# Designing an antibody against nitrogen regulatory protein P-II

The target is nitrogen regulatory protein P-II from Alphaproteobacteria: MTDTGYRKIEILLDAPLVPRLVDIARQAGITGYTIFPTLGGAGQGGLWSEDLVAGADTKVLFWTVVSLDKAAALQDAVEPLLTAYGMVWVATAADVLRPGRF

The starting antibody Fv has a heavy chain (HC) and a light chain (LC), each numbered sequentially: VH: QVQLQESGPGLVKPSETLSLTCTVSGGSISNDRNFWGWIRQPPGKGLEWIGSIFYGGIASYNPSLKSRVTISVDTSKNQFSLKMNSMTAADTAVYYCARGDYVLVVSSSNPFSDYFDYWGQGTLVTVSS VL: QSALTQPPSVSGAPGQRVAISCTGSSAKVGAGFIAHWYQQLPRTAPKLLIYGNDKRPSGVPDRFSGSQSGTSASLVITGLQPEDEADYFCQSFLFSTREFVFGTGTKVTVL

Computed backbone of the complex, before any changes:
């Protein structure tokens, strides 16, 4: 019985969507996460920056490390939003030093 | 249960600024899910959305009113407010404040949709000299 | 904001079925829009009746139902009762601009 693992999940999204993503994450059983502001960047929709007058909305990074079953639940809930709202989802395998915390 | 109550003057002179406040009870204005809106209804006519204030103090306004409307939140008083400049007789209406919520409909090409689940009783504002 | 069009009035006898249409008529409110519905009794504030096309909040009788297909949404009242005499408004939301659009409103008269 050793097939437990963790995923680091990073979601880049428009700042106004943050409360809705947090609500979705709570429904998936995720209570620990961090929201990182961003200074700016570039993507298919053009440039964006918190200081730009034109062109793009402010984006933030939602960051969490969770068990595989919570990661799957979050992925299922977020998948239909990726195209509609231009979210970027990245999940990577994670080695955690204190696995009982997740 | 959440309750909303509008307060402010019932009579405003032409060219003056309307200032209304909505007091929220039975819930926190600072919660992560809800947003807060102002809607008006001229006598005998339909509903017109004025504006809403969302997470982080971000406001959105009806394009036809945007140049003269400001919505703000006072979290310490559990209130949000409407300021509308340059009032005219055409602005005579019942003004409602309302709590907003959203729903996710995964089959839609735009899955999030927003609506107002609780409304204040409304306050009549008459613009008259 | 006339992007959502409703008939000005509909009527029915007690016990009958009435339907109220809400039709998107601009590029902003196109096929597959999500509709919400409000009931406004005479001289009262609007009250949420249906949200997310077809969902009823707690306390709304099941004789009220909603649907959406194509460019049109529908509110159906079965078993029409005298207390259903009211104005009914649909509403949609344009997420890209964060704008709310109310329908033109329908007066339901119970004969």

All structures and binding effects here are computed, and it would take experiments to confirm them.

## The CDR3 loops at target R20 and Y85

Does HC D114G make the antibody stick better? No, predicted binding is far worse. In the starting design, HC D114 in CDR-H3 forms a salt bridge with target R20. Glycine has no side chain to offer the arginine, and the variant cannot be placed reliably on the target. That suggests the charge pair is an anchor.

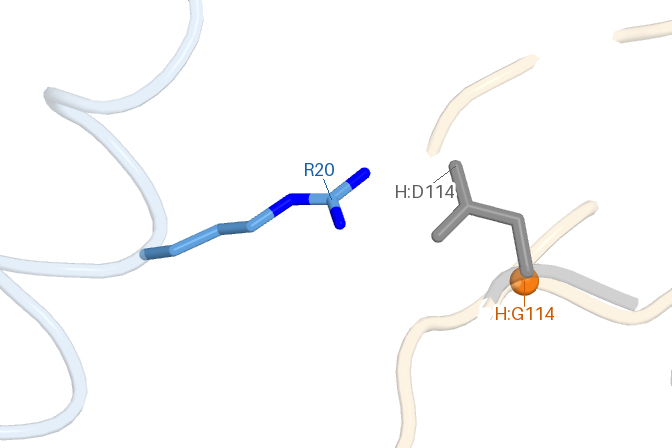
HC D114G is overlaid on the earlier pose near target R20, with the old side chain in gray, the new residue in orange and the target in blue. In every panel, a dashed line is a polar contact in that particular model; the text goes by what most predictions agree on, which may be fewer bonds.

Is LC F95L an improvement on the starting design? Yes, it is a predicted improvement, and it becomes the best design so far. The phenylalanine in CDR-L3 rests against target L17 and Y85. Leucine keeps Y85 and trades L17 for A84, while HC Y102 gains a hydrogen bond to the backbone of target R20. A smaller, more flexible hydrophobic side chain may fit this helical surface more comfortably.

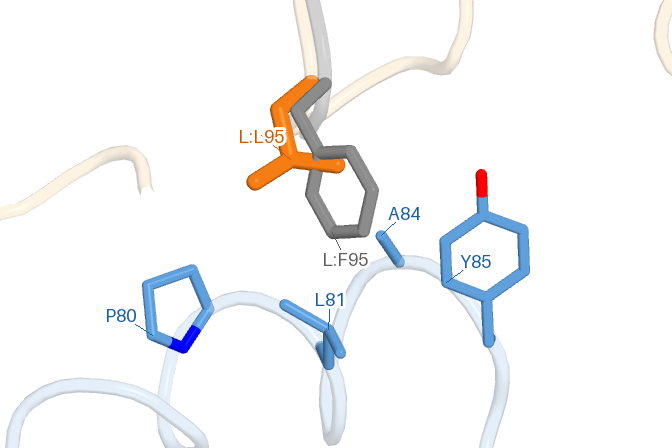
LC F95L is shown with target P80, L81, A84 and Y85, with the old binder overlaid on the new pose.

Should HC Y102W/LC R98M be avoided? Yes, predicted binding drops sharply. HC Y102 lies against target R20 and D23, hydrogen bonding to D23 and to the backbone of P19 and R20. LC R98 leans on target Y85 and hydrogen bonds to the backbone of A84. Tryptophan is bulkier and lacks the hydroxyl, and methionine's side chain cannot donate a hydrogen bond. No dependable bound arrangement emerges, and either replacement could be responsible.

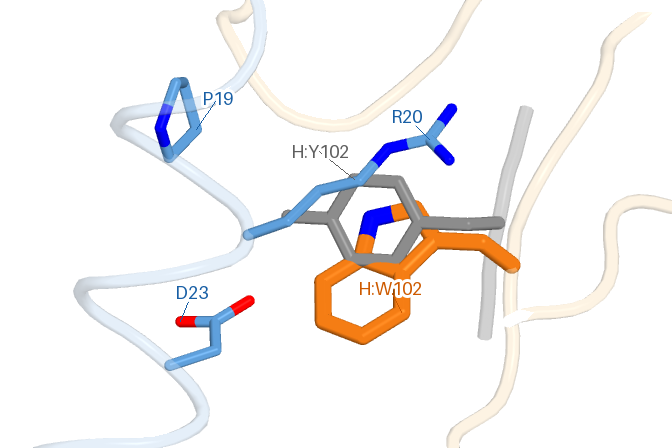
HC Y102W is shown beside target P19, R20 and D23.

## In and around the CDR3 contacts

Would LC T97S hurt binding? No, it is predicted to have no real effect. Neither threonine nor serine makes lasting contact with the target from this CDR-L3 position, so losing a methyl group probably matters little. The best design so far keeps its threonine.

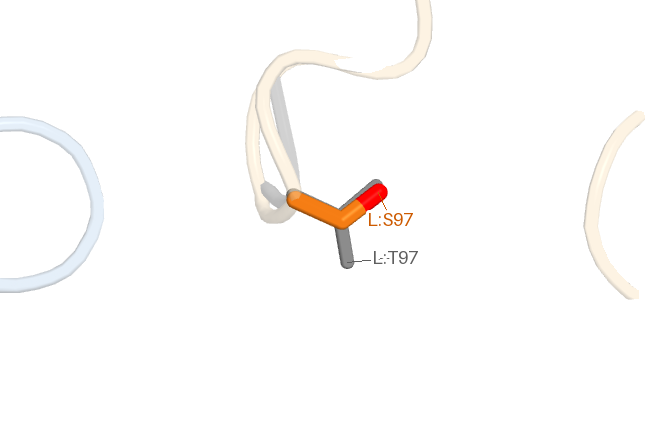
LC T97S is shown with no target residue near enough to draw.

Does HC S108R leave binding increased, decreased or unchanged? Predicted binding is essentially unchanged. The serine in CDR-H3 has no stable target contact. Arginine reaches just far enough to graze target A73 and D76, and LC L95 picks up target P80. Such a glancing approach to an acidic residue seems to be worth little, and the replacement is not kept.

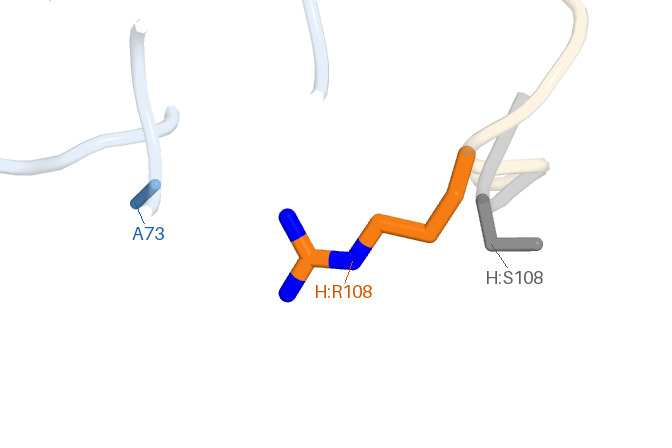
HC S108R is shown near target A73.

Does HC Y102W/LC R98G tighten the antibody's hold? No, it makes modelled binding much worse. The tyrosine that hydrogen bonds to target D23 is again replaced, and glycine removes the side chain that lay against target Y85. The complex has no trustworthy predicted geometry. Tryptophan is common to both double variants, but both also lose LC R98, so the cause remains unresolved.

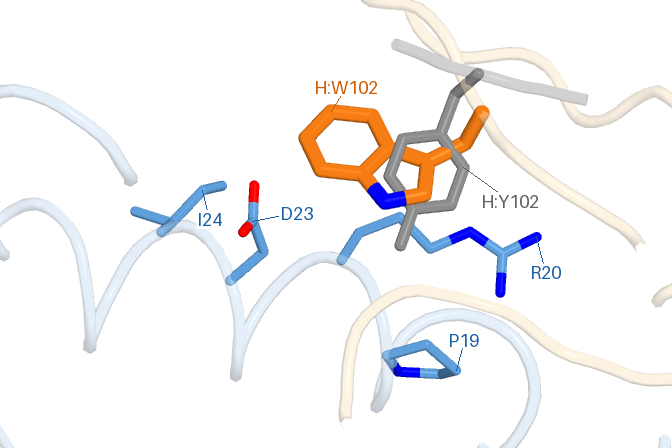
HC Y102W is shown among target P19, R20, D23 and I24.

Does HC D101G improve on the best design so far? Yes, it is predicted to bind better, and it is carried forward with LC F95L. Neither residue makes steady contact with the target, but the surroundings shift. HC R33 now meets target P19 and HC F54 meets target R20, while HC Y102 loses its hydrogen bonds to the backbone of those same target residues. The benefit appears indirect, perhaps because glycine lets CDR-H3 settle differently.

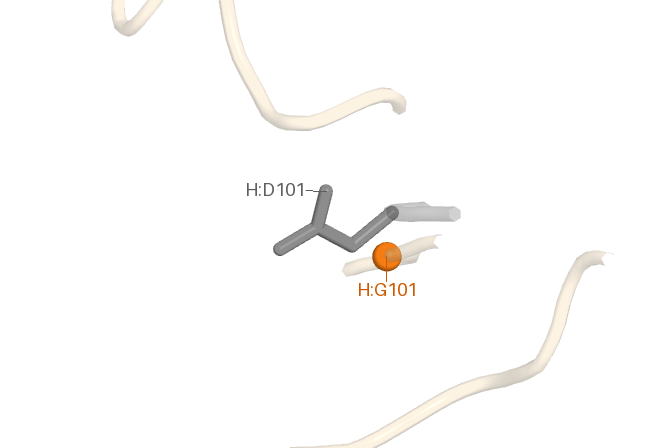
HC D101G is shown with no target residue in drawing range.

Should HC S109R be avoided? Not necessarily, since its computed effect is neutral. Serine and arginine alike only brush target P80 from this part of CDR-H3. The added length and charge find no new partner, and the serine stays.

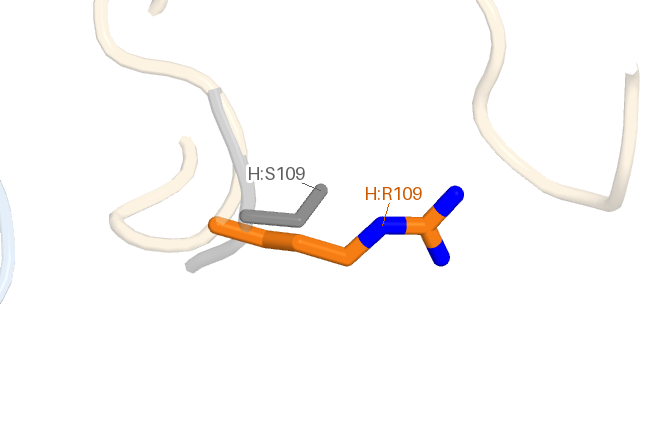
HC S109R is shown on its own, as no target residue is close enough to include.

## The surface around target P16, R20 and D23

Would HC R33I/G56Y weaken binding? Yes, it is predicted to hurt badly. HC R33 in CDR-H1 touches target P19 and forms a salt bridge with D23, and isoleucine keeps only the proline contact. In CDR-H2, HC G56 skims target P16 and A56, whereas tyrosine presses against P16. HC F54 also loses target R20, and HC I58 loses target D14 and L17. The missing salt bridge is a plausible cause, but the large tyrosine may also displace its loop.

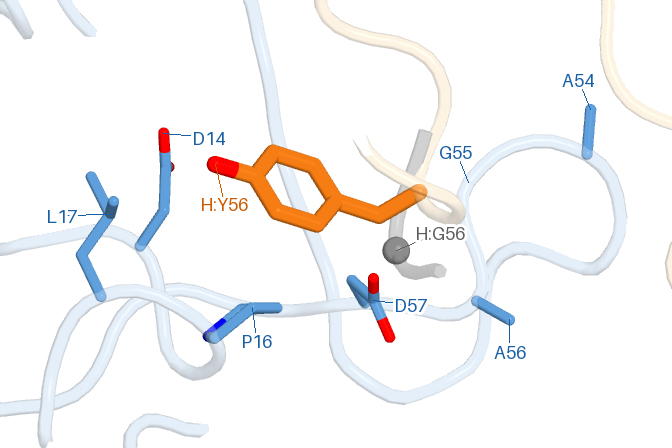
HC G56Y is shown with target D14, P16, L17 and the stretch from A54 to D57.

Does binding rise, fall or hold steady with HC D114E? It falls in the prediction. Glutamate preserves the salt bridge with target R20 and even adds a hydrogen bond to target Y85, while HC Y102 gains contact with target D23. However, HC P111 pulls away from target I24 and L81, and HC F112 from target I24. The longer side chain seems to keep the charge pair at the expense of nearby hydrophobic packing.

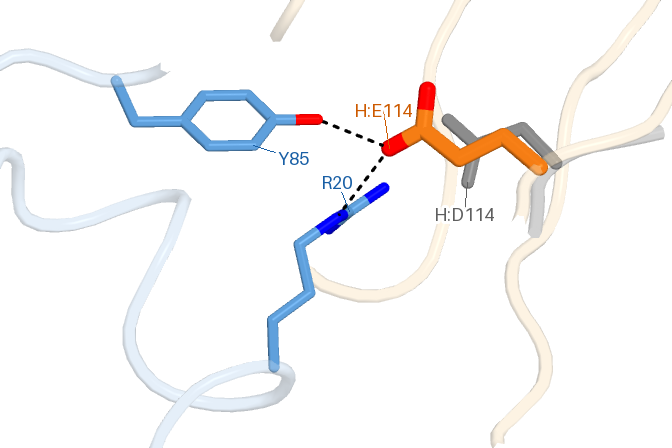
HC D114E is shown with target R20 and Y85.

Does HC L104I/D114N help the antibody stick? No, it is expected to bind far less well. HC L104 normally lies against target D23, and HC D114 pairs with target R20, but this variant yields no convincing placement. Asparagine is about the size of aspartate without the charge, so the result fits a need for an acid here. Isoleucine's branching near the backbone could contribute too.

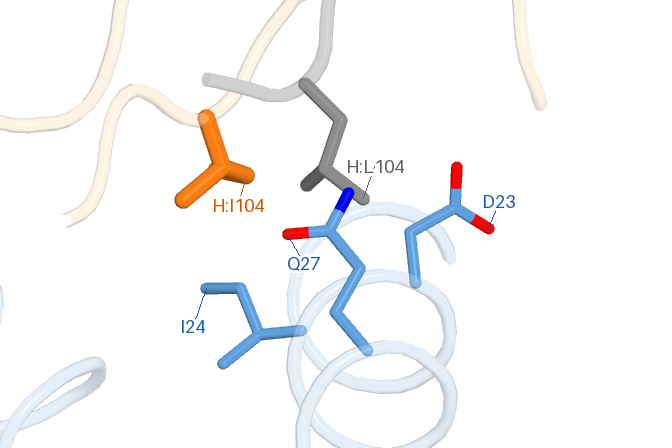
HC L104I is shown near target D23, I24 and Q27.

Is HC F54E an advance on the best design so far? No, it is a predicted step backward. The phenylalanine in CDR-H2 covers target P16, L17 and R20. Glutamate exchanges that packing for a salt bridge with R20. Elsewhere, HC I58 gains target A56 and LC L95 loses target A84. Offering another acid to an arginine already paired with HC D114 apparently does not repay the lost nonpolar contact.

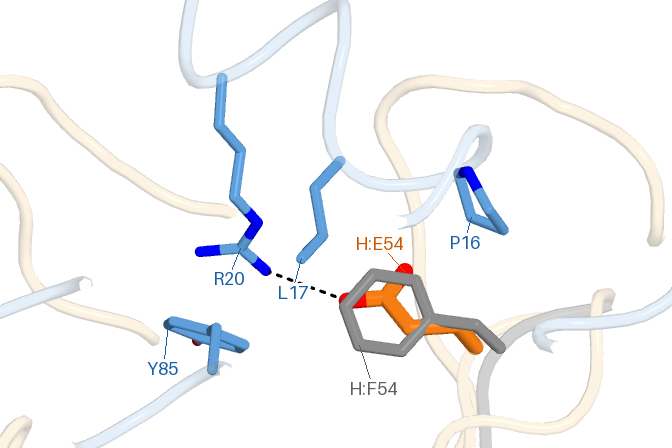
HC F54E is shown with target P16, L17, R20 and Y85.

Is HC Y102I/LC L95W one to avoid? Yes, computed binding falls steeply. Isoleucine cannot reproduce the tyrosine's hydrogen bond to target D23 or lay a ring against target R20. Tryptophan may crowd target L81 and A84, where the leucine sits, which would agree with leucine outperforming phenylalanine. With no reliable structure for the variant, both explanations are tentative.

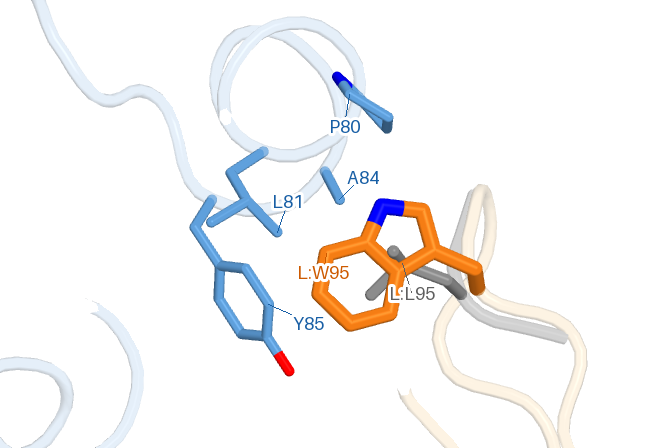
LC L95W is overlaid on the earlier pose beside target P80, L81, A84 and Y85.

Would HC Y102M/L104F loosen the antibody's grip? Yes, a large loss is predicted. HC Y102 engages target R20 and D23, and HC L104 also rests on D23. Methionine gives up the ring and hydroxyl while phenylalanine adds bulk close by. Either could disturb the fit against this helix, but the variant's position is too uncertain to tell.

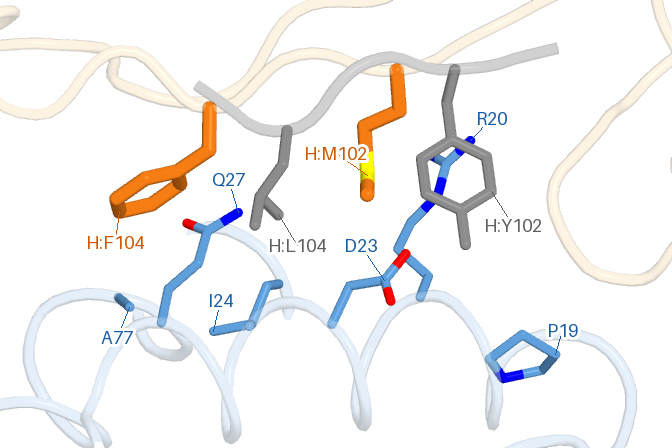
HC Y102M/L104F is shown with target P19, R20, D23, I24, Q27 and A77.

## The target's A56 loop and helical face

Is binding increased, decreased or unchanged by HC G56Q/LC I34V? It is predicted to increase, and both replacements join the best design so far. Where glycine only grazes target P16 and A56, glutamine settles against P16 and forms a backbone-to-backbone hydrogen bond with A56. In CDR-L1, neither LC I34 nor V34 has a persistent target contact.

LC L95 also gains target Y85, while HC D32, F54 and I58 lose target P19, R20 and L17, respectively. The new CDR-H2 contacts offer a possible explanation, but neither replacement is tested alone, so the credit belongs to the pair.

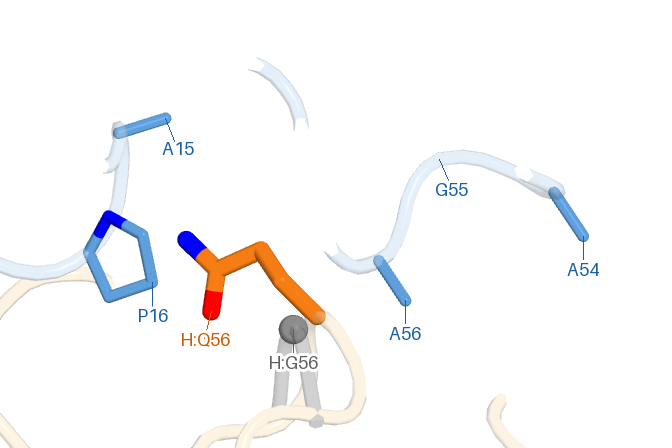
HC G56Q is shown with target A15, P16, A54, G55 and A56.

Does HC Y102F/F112L make the antibody bind more tightly? No, predicted binding gets worse. Phenylalanine at HC 102 still contacts target R20 and D23 and adds P19, but loses the hydrogen bond to D23. HC F112 spans target R20, I24, L81 and Y85, whereas leucine reaches only R20 and L81.

HC P111 also loses target I24 and L81, and LC L95 loses target L81. New contacts from HC F54, I58 and L104 to target R20, A56 and I24, respectively, do not appear to compensate. The missing hydroxyl, the thinner hydrophobic packing or both may be to blame.

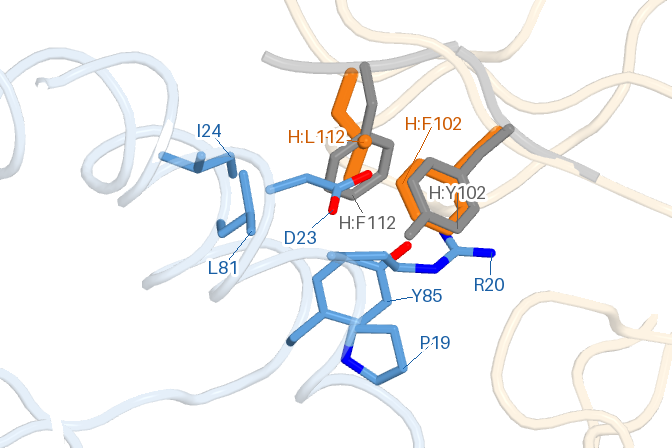
HC Y102F/F112L is shown with target P19, R20, D23, I24, L81 and Y85.

## The whole interface

The best design overall carries HC G56Q/D101G and LC I34V/F95L. Its interface is modelled with confidence, and it is predicted to bind far better than the starting antibody.

Its sequence is: VH: QVQLQESGPGLVKPSETLSLTCTVSGGSISNDRNFWGWIRQPPGKGLEWIGSIFYQGIASYNPSLKSRVTISVDTSKNQFSLKMNSMTAADTAVYYCARGGYVLVVSSSNPFSDYFDYWGQGTLVTVSS VL: QSALTQPPSVSGAPGQRVAISCTGSSAKVGAGFVAHWYQQLPRTAPKLLIYGNDKRPSGVPDRFSGSQSGTSASLVITGLQPEDEADYFCQSFLLSTREFVFGTGTKVTVL

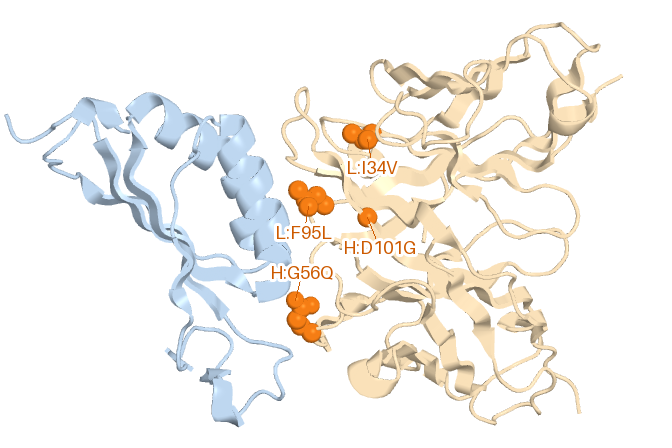
The final complex shows the target in pale blue and the antibody in pale orange, with side chains that differ from the start as orange spheres.

The predictions favor a binder that pairs with the charges of target R20 and D23 and covers the nonpolar surface around them. For R20, the preferred partner is aspartate at HC 114, where even glutamate does worse. Target D23 takes a salt bridge from HC R33, a hydrogen bond from HC Y102 and packing from HC L104, although those positions are changed only in double variants.

On the nonpolar surface, the predictions favor phenylalanine at HC 54 against target P16 and L17, and the modest bulk of leucine at LC 95 against target P80, L81 and Y85. HC P111 and F112 cover target I24 and L81, and LC R98 donates a hydrogen bond to the backbone of target A84. Glycine is favored at HC 101, as is glutamine at HC 56 together with valine at LC 34.

The predictions discourage removing or lengthening the acid at HC 114, trading the HC F54 ring for a charge, and the tested combinations that replace HC Y102 or R33. Arginines at the fringe, at HC 108 or 109, bring no expected gain.